# Side-chain swaps at the interface of a minibinder with U24-ctenitoxin-Pn1a

An isoleucine in a loop of the spider venom protein U24-ctenitoxin-Pn1a marks the site examined here, offering a branched hydrocarbon side chain beside a backbone available for hydrogen bonding. This target is paired with a helical minibinder of 92 residues. All structures and binding outcomes are computed predictions, and none has been tested by experiment.

Target sequence: ARPKSDCEKHRESTEKTGTIMKLIPKCKENSDYEELQCYEDSKFCVCYDKKGHAASPISTKVKECGCYLKQKERKDSGRESAIIPQCEEDGKWAKKQLWEFNKSCWCVDEKGEQVGKIHHDCDSLKCE

Starting binder sequence: NFRADLILLLESFFELRRAGDREDAAAIVETIVDMIAESIRRGPRLARFRDRVDRLGRRNARARRRGDDRGIDRALDKLERVFRRVLAELRR

Computed backbone of the complex, before any changes:
């Protein structure tokens, strides 16, 4: 039998505790953490990366994880030129993205992909 | 990991406070207080925080039941100070 993953060990440990709001982590079939983790008896959720490290706060506002996970990936890369995406509280991409390095901005779709061109008058840019 | 989960809850509390999310910040306090109490049952590291954490948790819970937003804010201000000390102890 293969060794239990960090997620499986975490789940077993938490299931033994058993009283009030607790996070029982959900594990994928490949034993990685599921990205969106929610407390069993509340609406609080948090985004986890594959190692079980949080990419978002625990909040009732967190509904999806794509932007939060990209944000953490970019911060963890350590690259000074990395563009750190801005996320809404629910984990959607902020419709207007900013890069302070060169004071540029652009609009994005729901997947965080650029729509239209790069702008430099960011206060006046309005995104759909 | 119990310690990592408590640290995550504390950090989430601070971020929710910074974001102005009174409702979520006040709600997560109950879980943090329960985990601090469990930590104290397991060992003495956080024992010195017991009385203040319990008292402030009860004040927060009472203010929440009454819909007393100013009472919540006052409790959360004090909880933030003690929770920062708890986090510092966990990281020592």
């Amino acid at each position: 039998a293969r060794p239990k993953s960090d997620c499986e060990k975490h789940r077993e440990s938490t299931e033994k505790t058993g009283t009030i709001m607790k996070l029982i982590p959900k594990c994928k079939e490949n034993s990685d953490y599921e990205e969106l983790q929610c407390y069993e008896d509340s609406k609080f959720c948090v985004c986890y990366d594959k190692k079980g490290h949080a990419a978002s706060p625990i909040s009732t506002k967190v509904k999806e994880c794509g932007c939060y996970l990209k944000q953490k990936e970019r911060k963890d890369s350590g690259r000074e030129s990395a563009i750190i995406p801005q996320c809404e509280e629910d984990g959607k991409w902020a419709k207007k993205q900013l890069w302070e390095f060169n004071k540029s901005c652009w609009c994005v779709d729901e997947k965080g992909e650029q729509v239209g061109k790069i702008h430099h008058d960011c206060d006046s840019l309005k995104c759909e | 990991n119990f310690r990592a989960d408590l640290i995550l809850l504390l950090e989430s509390f601070f971020e929710l406070r910074r974001a102005g999310d009174r409702e979520d910040a006040a709600a997560i306090v109950e879980t943090i207080v329960d985990m601090i109490a469990e930590s104290i049952r397991r060992g003495p590291r956080l024992a010195r925080f017991r009385d203040r954490v319990d008292r402030l948790g009860r004040r927060n819970a009472r203010a929440r039941r009454r819909g007393d937003d100013r009472g919540i804010d006052r409790a959360l201000d004090k909880l933030e100070r003690v929770f920062r000390r708890v986090l510092a102890e966990l990281r020592r």

In the starting model, binder helix 1 lays Leu8, Leu9 and Ser12 against target Ile58. On binder helix 2, Asp24 meets the target's Ser59, Thr60 and Lys61, while Ile28 rests on target Ile58 and Thr31 on target Met21. Each round applies one or more swaps to the incumbent, the best binder so far, and is judged against it.

## Helix 1 and the adjoining face of helix 2

Round 1 makes the swap Asp5Thr, and its predicted effect on affinity is detrimental. Binder Asp5, early in helix 1, only grazes target His10 and Tyr48, and threonine has no lasting contact at all. A new contact between binder Met35 and target Ile20 does not make up the difference. The carboxylate may offer His10 a polar partner that threonine cannot match, and Asp5 stays.

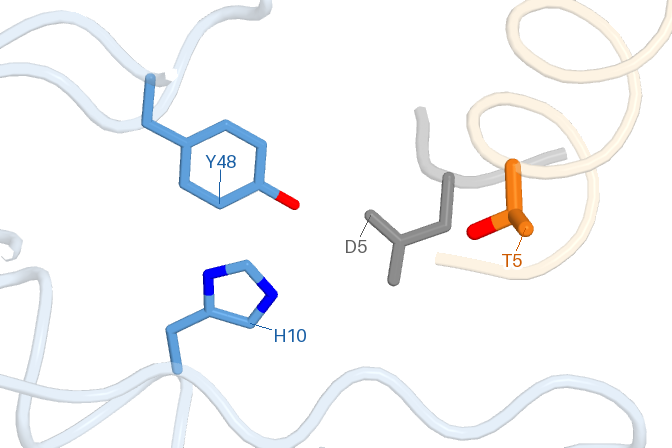
Asp5Thr near target His10 and Tyr48, with the old side chain in gray, the new one in orange and target residues in blue. Dashes in these pictures mark polar contacts in a single prediction; a bond that most other predictions lack is treated as absent in the text.

In round 2, the complex bearing Leu16Lys and Asp24Tyr is likely far looser than that of the incumbent. Binder Leu16 lies at the fringe of target Ile58 and Ser59. Binder Asp24 sits against target Phe44, hydrogen bonds to Ser59 and Thr60, and forms a salt bridge with Lys61. The variant has no reliable docked position. Losing that polar network is a plausible cause, although the lysine may contribute, and both swaps are dropped.

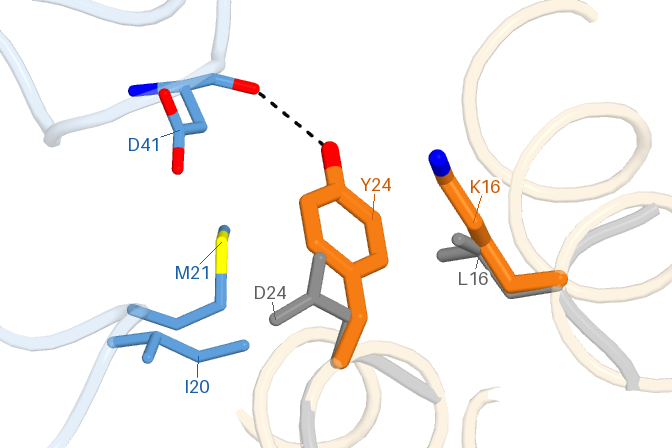
Asp24Tyr and Leu16Lys with target Ile20, Met21 and Asp41, the old binder superposed on the new pose.

Round 3 tests Ser12Ile, which is predicted to leave a much poorer binder. Binder Ser12 nestles against target Pro57 and Ile58 and hydrogen bonds to the Ile58 backbone. With isoleucine, the model cannot place the binder with confidence. The larger side chain lacks a hydroxyl and probably crowds the loop, even though its neighbours are hydrophobic. Serine is retained.

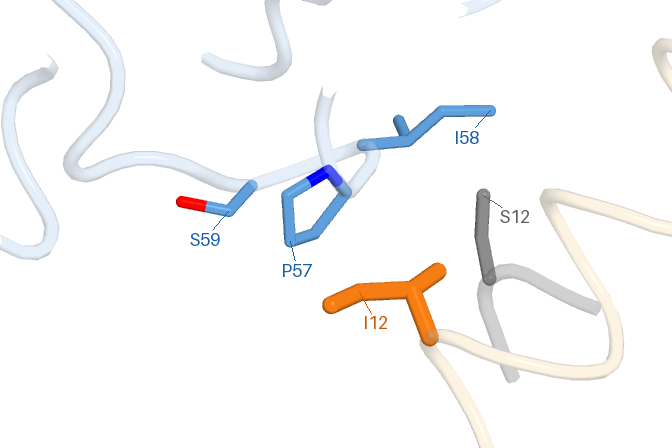
Ser12Ile beside target Pro57, Ile58 and Ser59.

The round 4 variant, with Leu9Asp, Leu16Phe and Thr31Ile, behaves in the model as a severely compromised binder. In the incumbent, Leu9 covers target Ile58, Leu16 skims the same loop, and Thr31 meets target Met21. No dependable arrangement emerges after the swaps. A carboxylate beside the nonpolar Ile58 could be costly, but the individual effects cannot be separated, and the starting design remains the incumbent.

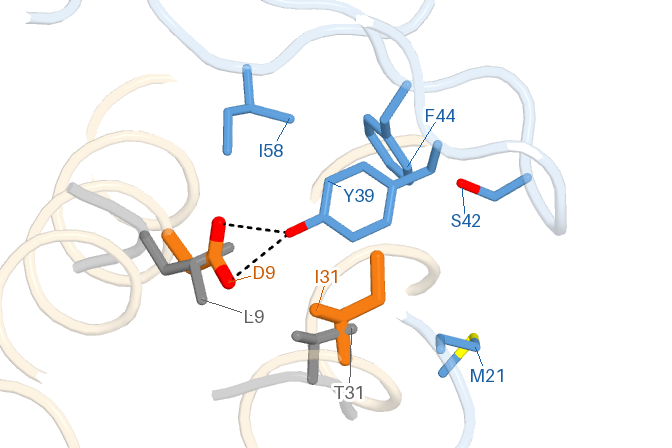
Thr31Ile and Leu9Asp with target Met21, Tyr39, Ser42, Phe44 and Ile58.

## Around target Ile58

For round 5, the model suggests that Leu16His with Ile28Leu leaves affinity higher than before. Where leucine made only glancing contact, binder His16 hydrogen bonds to the backbone of target Ile58 and lies against Ser59. Binder residue 28 moves its contact from target Ile58 to Phe44. An imidazole can satisfy a backbone polar group as leucine cannot, which may explain the gain, though this round does not isolate it. Both swaps are carried forward.

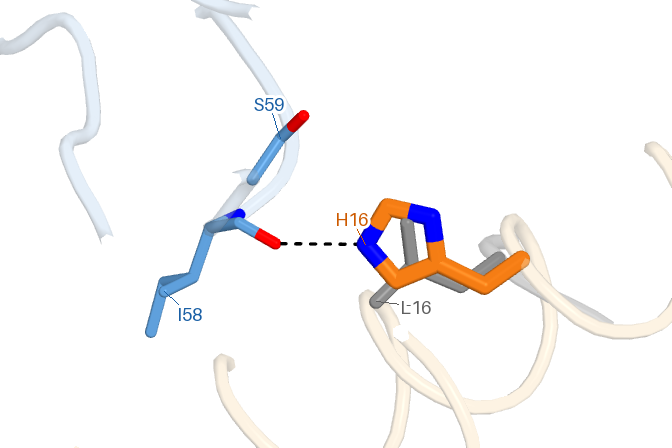
Leu16His beside target Ile58 and Ser59.

Round 6 combines Leu9Tyr and His16Gln, with a detrimental effect expected on affinity. Binder Leu9 contacts target Met21 and Ile58. Tyrosine keeps Ile58, leans on target Tyr39, and hydrogen bonds to both Tyr39 and the Met21 backbone. Binder Gln16 preserves the bond to the Ile58 backbone but gives up histidine's contact with target Ser59, and binder Asp24 also loses its bond to Ser59. The new hydrogen bonds apparently do not repay what is disturbed, so neither swap is kept.

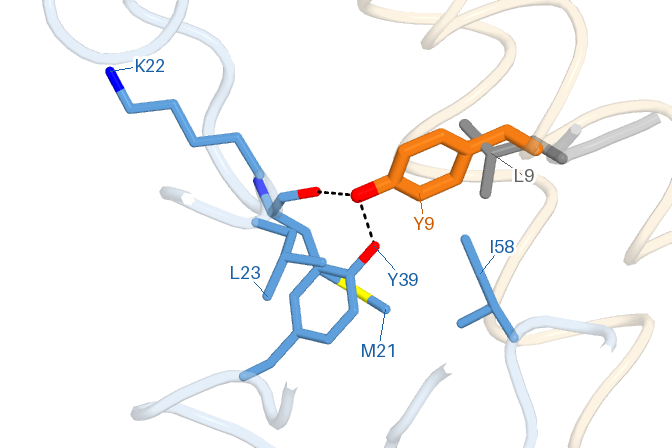
Leu9Tyr among target Met21, Lys22, Leu23, Tyr39 and Ile58.

In round 7, the complex carrying Leu8Ile, Ser12Trp and Arg42His is predicted to be far looser. Beforehand, binder Leu8 rests on target Ala54 and Ile58, binder Ser12 bonds to the Ile58 backbone, and Arg42 on binder helix 2 just reaches target Thr17. Afterwards, the binder's placement is uncertain. Given round 3, the bulky indole at position 12 is the leading suspect, but the other swaps are not cleared. The incumbent stands.

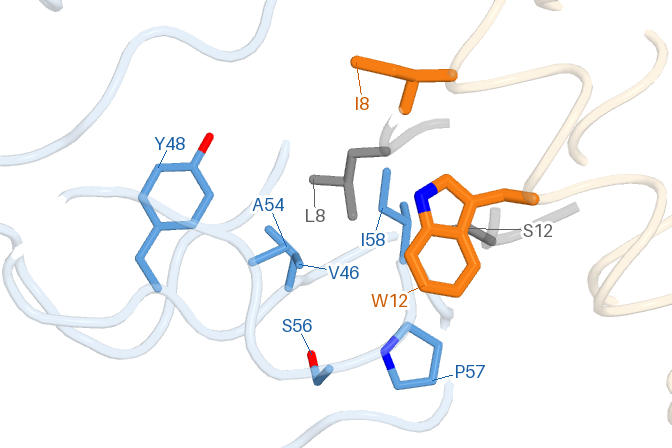
Ser12Trp and Leu8Ile with target Val46, Tyr48, Ala54, Ser56, Pro57 and Ile58.

## Polar groups from target Ile58 to Lys61

Round 8 introduces Asp24Trp alone, which is predicted to make a much poorer binder. The small carboxylate of binder Asp24 engages target Ser59, the side chain and backbone of Thr60, and the positive charge of Lys61. A large, neutral indole cannot reproduce this pattern, which probably explains why no convincing complex is modelled. Aspartate stays.

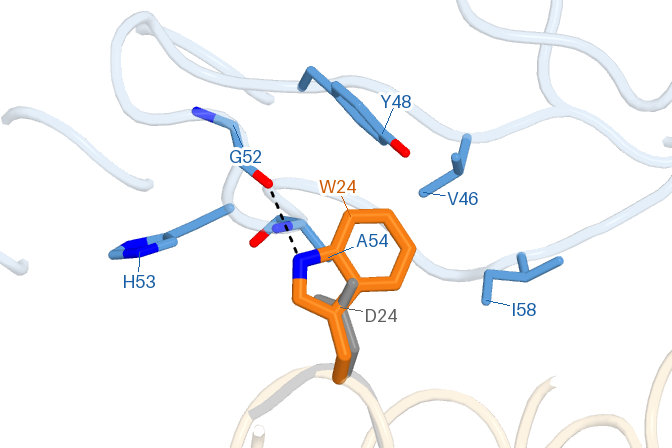
Asp24Trp with target Val46, Tyr48, Gly52, His53, Ala54 and Ile58, the old binder superposed on the new pose.

In round 9, the variant with Ser12Ile and Asp24Tyr behaves computationally as a badly compromised binder. It removes both the hydroxyl facing target Ile58 and the carboxylate facing target Ser59, Thr60 and Lys61, and its own contacts cannot be assigned reliably. Because Ser12Ile is already very damaging alone, the result says little about tyrosine itself. The pair is discarded.

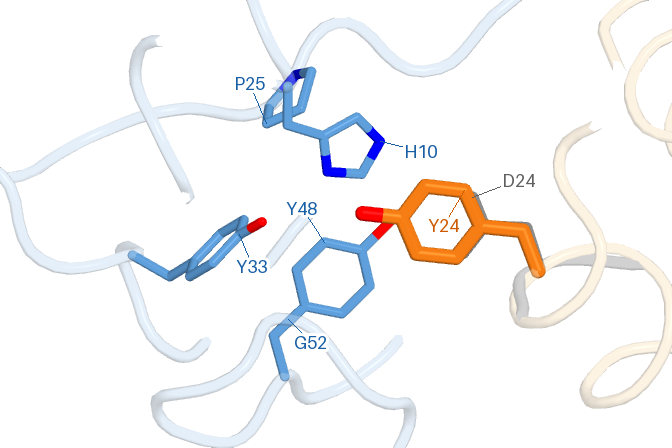
Asp24Tyr with target His10, Pro25, Tyr33, Tyr48 and Gly52, the old binder overlaid on the new pose.

For round 10, the model suggests that Ser12Arg leaves affinity far lower than before. Serine's close fit against target Pro57 and Ile58 gives way to an ill-defined complex. Arginine can donate hydrogen bonds, so polarity alone seems insufficient at binder position 12. As with isoleucine and tryptophan, excess size is the simplest explanation, and serine remains.

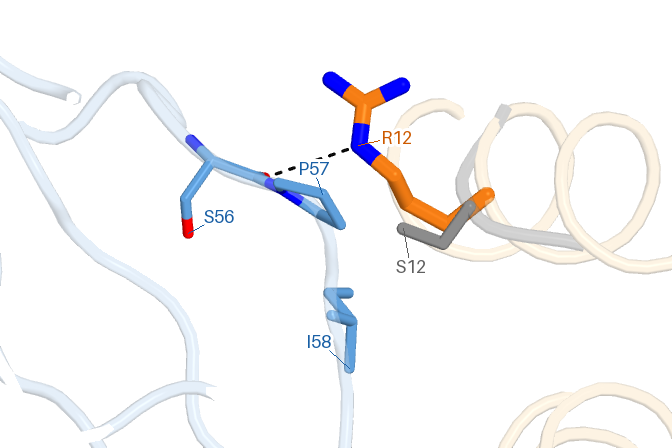
Ser12Arg beside target Ser56, Pro57 and Ile58.

Round 11 pairs Asp24Thr with Thr31Val, and the computed effect on affinity is detrimental. Binder Val31 touches target Met21 as threonine did. Binder Thr24, however, only brushes target Phe44, Ser59, Thr60 and Lys61, without aspartate's hydrogen bonds or salt bridge. Binder Glu15 and Ala27 lose contact with target Pro57 and Phe44, respectively, while the binder's N-terminal end gains contacts with target His10 and Tyr48. The penalty is milder than with aromatic residues at position 24, perhaps because threonine still fits. Neither swap is adopted.

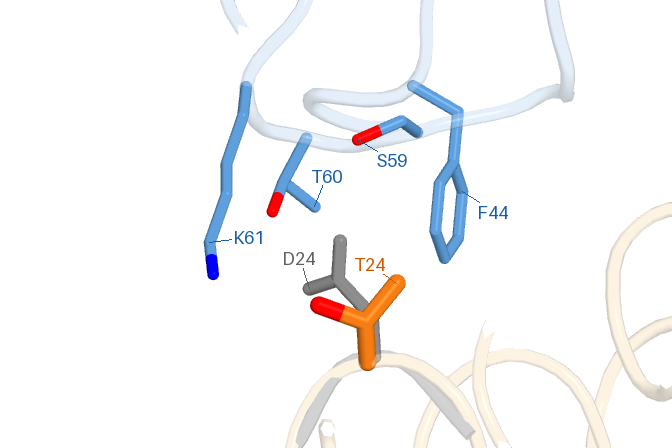
Asp24Thr with target Phe44, Ser59, Thr60 and Lys61.

## The flanks at target Met21, His10 and Phe44

In round 12, the complex bearing Thr31Leu is predicted to be tighter than that of the incumbent. Binder Thr31 contacts target Met21, whereas leucine reaches both Met21 and Leu23. A longer, nonpolar side chain plausibly suits this hydrophobic patch. Elsewhere, binder Asp5 now rests against and hydrogen bonds to target His10, and binder Leu8 gains target Tyr48, so some of the benefit may be indirect. Leu31 joins the incumbent.

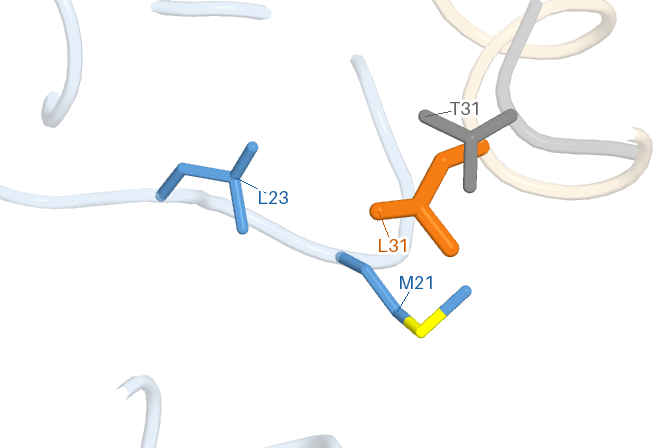
Thr31Leu beside target Met21 and Leu23.

Round 13 applies Asp5Phe and Val53Ala, which are predicted to leave a poorer binder. Binder residue 5 abandons its hydrogen bond with target His10 and lies against target Tyr39 and Ile58. The binder shifts, bringing its Asp34 and Glu38 onto target Ile20 while shedding contacts with target Thr19, Leu23 and Tyr48. Position 53, on binder helix 3, has no persistent target contact in either form, though it could affect the fold. The result fits a preference for aspartate near His10, as in round 1, and both swaps are dropped.

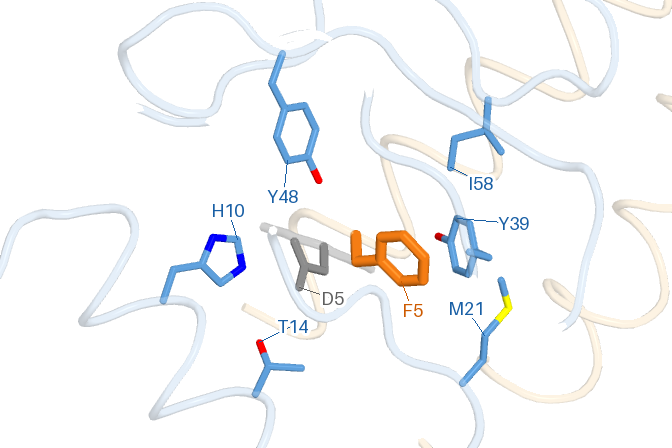
Asp5Phe with target His10, Thr14, Met21, Tyr39, Tyr48 and Ile58.

The round 14 variant, Leu28Ile, behaves in the model as a binder about equivalent to the incumbent. Binder Leu28 contacts target Phe44, and isoleucine keeps that contact while adding Ile58. Either aliphatic isomer appears to fill the space adequately. This points to His16 as the likelier source of the gain in round 5, although the background now includes Leu31. The incumbent keeps Leu28.

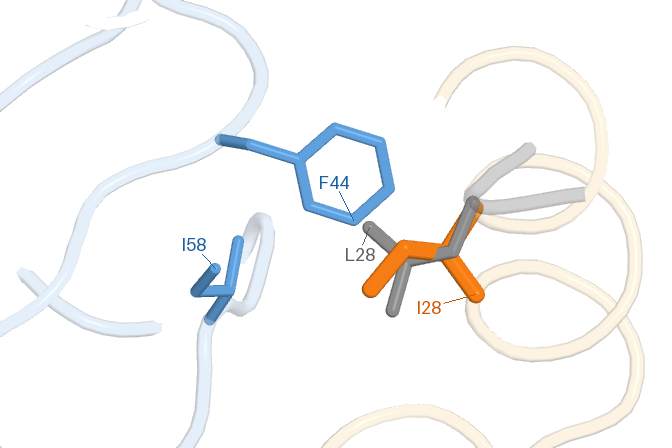
Leu28Ile beside target Phe44 and Ile58.

## The interface centre and the surrounding scaffold

For round 15, the model suggests that Ser12Tyr, His16Val and Leu31Ile leave affinity far lower than before. Binder Ser12 and His16 both bond to the backbone of target Ile58, and binder Leu31 covers target Met21 and Leu23. The variant finds no trustworthy binding mode. Tyrosine is probably too large for position 12, and the valine side chain cannot hydrogen bond, but blame cannot be apportioned. None of the swaps is kept.

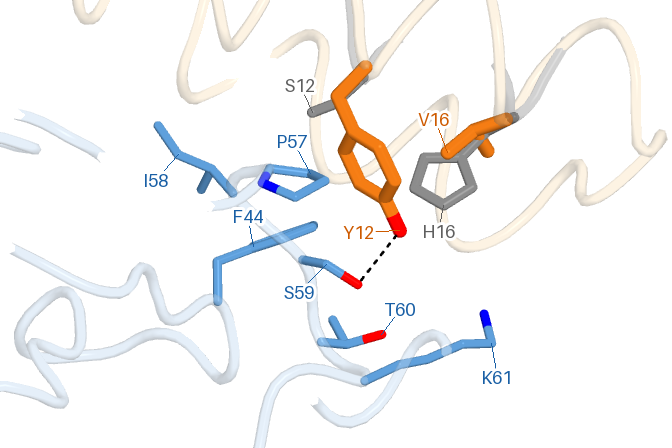
Ser12Tyr and His16Val with target Phe44, Pro57, Ile58, Ser59, Thr60 and Lys61, the old binder superposed on the new pose.

Round 16 brings together Glu30Pro, Ile36Val and Ala47Glu, and the predicted effect on affinity is beneficial. Positions 30 and 36 lie on binder helix 2 and position 47 on helix 3, and none holds a steady contact with the target before or after. The contacts do not explain the result. Proline usually strains a helix, so the gain is no general argument for placing one there. The swaps are carried forward as a group.

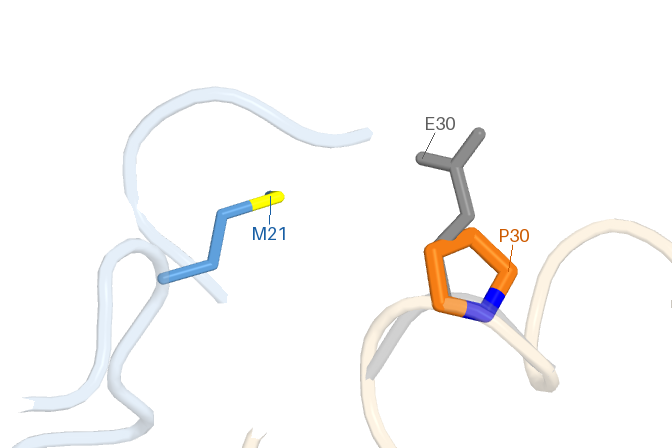
Glu30Pro with target Met21.

## The interface as a whole

The round 16 design is the best overall, with a confidently modelled interface and predicted binding far better than that of the start. It carries Leu16His, Ile28Leu, Glu30Pro, Thr31Leu, Ile36Val and Ala47Glu.

Final binder sequence: NFRADLILLLESFFEHRRAGDREDAAALVPLIVDMVAESIRRGPRLERFRDRVDRLGRRNARARRRGDDRGIDRALDKLERVFRRVLAELRR

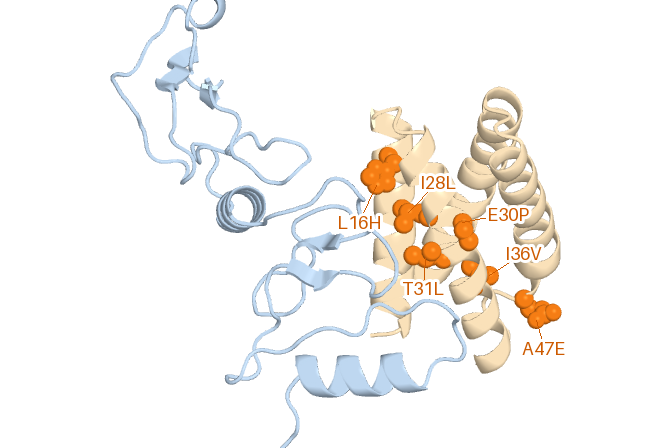
The whole final complex, with the target in pale blue, the binder in pale orange and the side chains that differ from the start as orange spheres.

The predictions favor a binder that engages both the side chain and the backbone of target Ile58. Binder Leu8 and Leu9 supply the nonpolar cover, while a small Ser12 and a hydrogen-bonding His16 address the backbone. Further along that loop, they favor a compact acid, binder Asp24, to meet target Ser59, Thr60 and Lys61.

On the flanks, the models prefer aspartate at binder position 5, near target His10, and accept leucine or isoleucine at position 28, against target Phe44. At position 31 they prefer leucine to threonine; it contacts target Met21 and Leu23 when introduced and Tyr39 in the final complex. Binder Asp34 and Glu38 also bond to the backbone of target Ile20 and Gly18, respectively, although no swap tests their importance.

The clearest things to avoid, by these predictions, are larger side chains at binder position 12 and aromatic replacements for Asp24. Variants that put threonine at position 24, or replace Leu9 or His16, also fare worse, though that evidence comes only from combined swaps.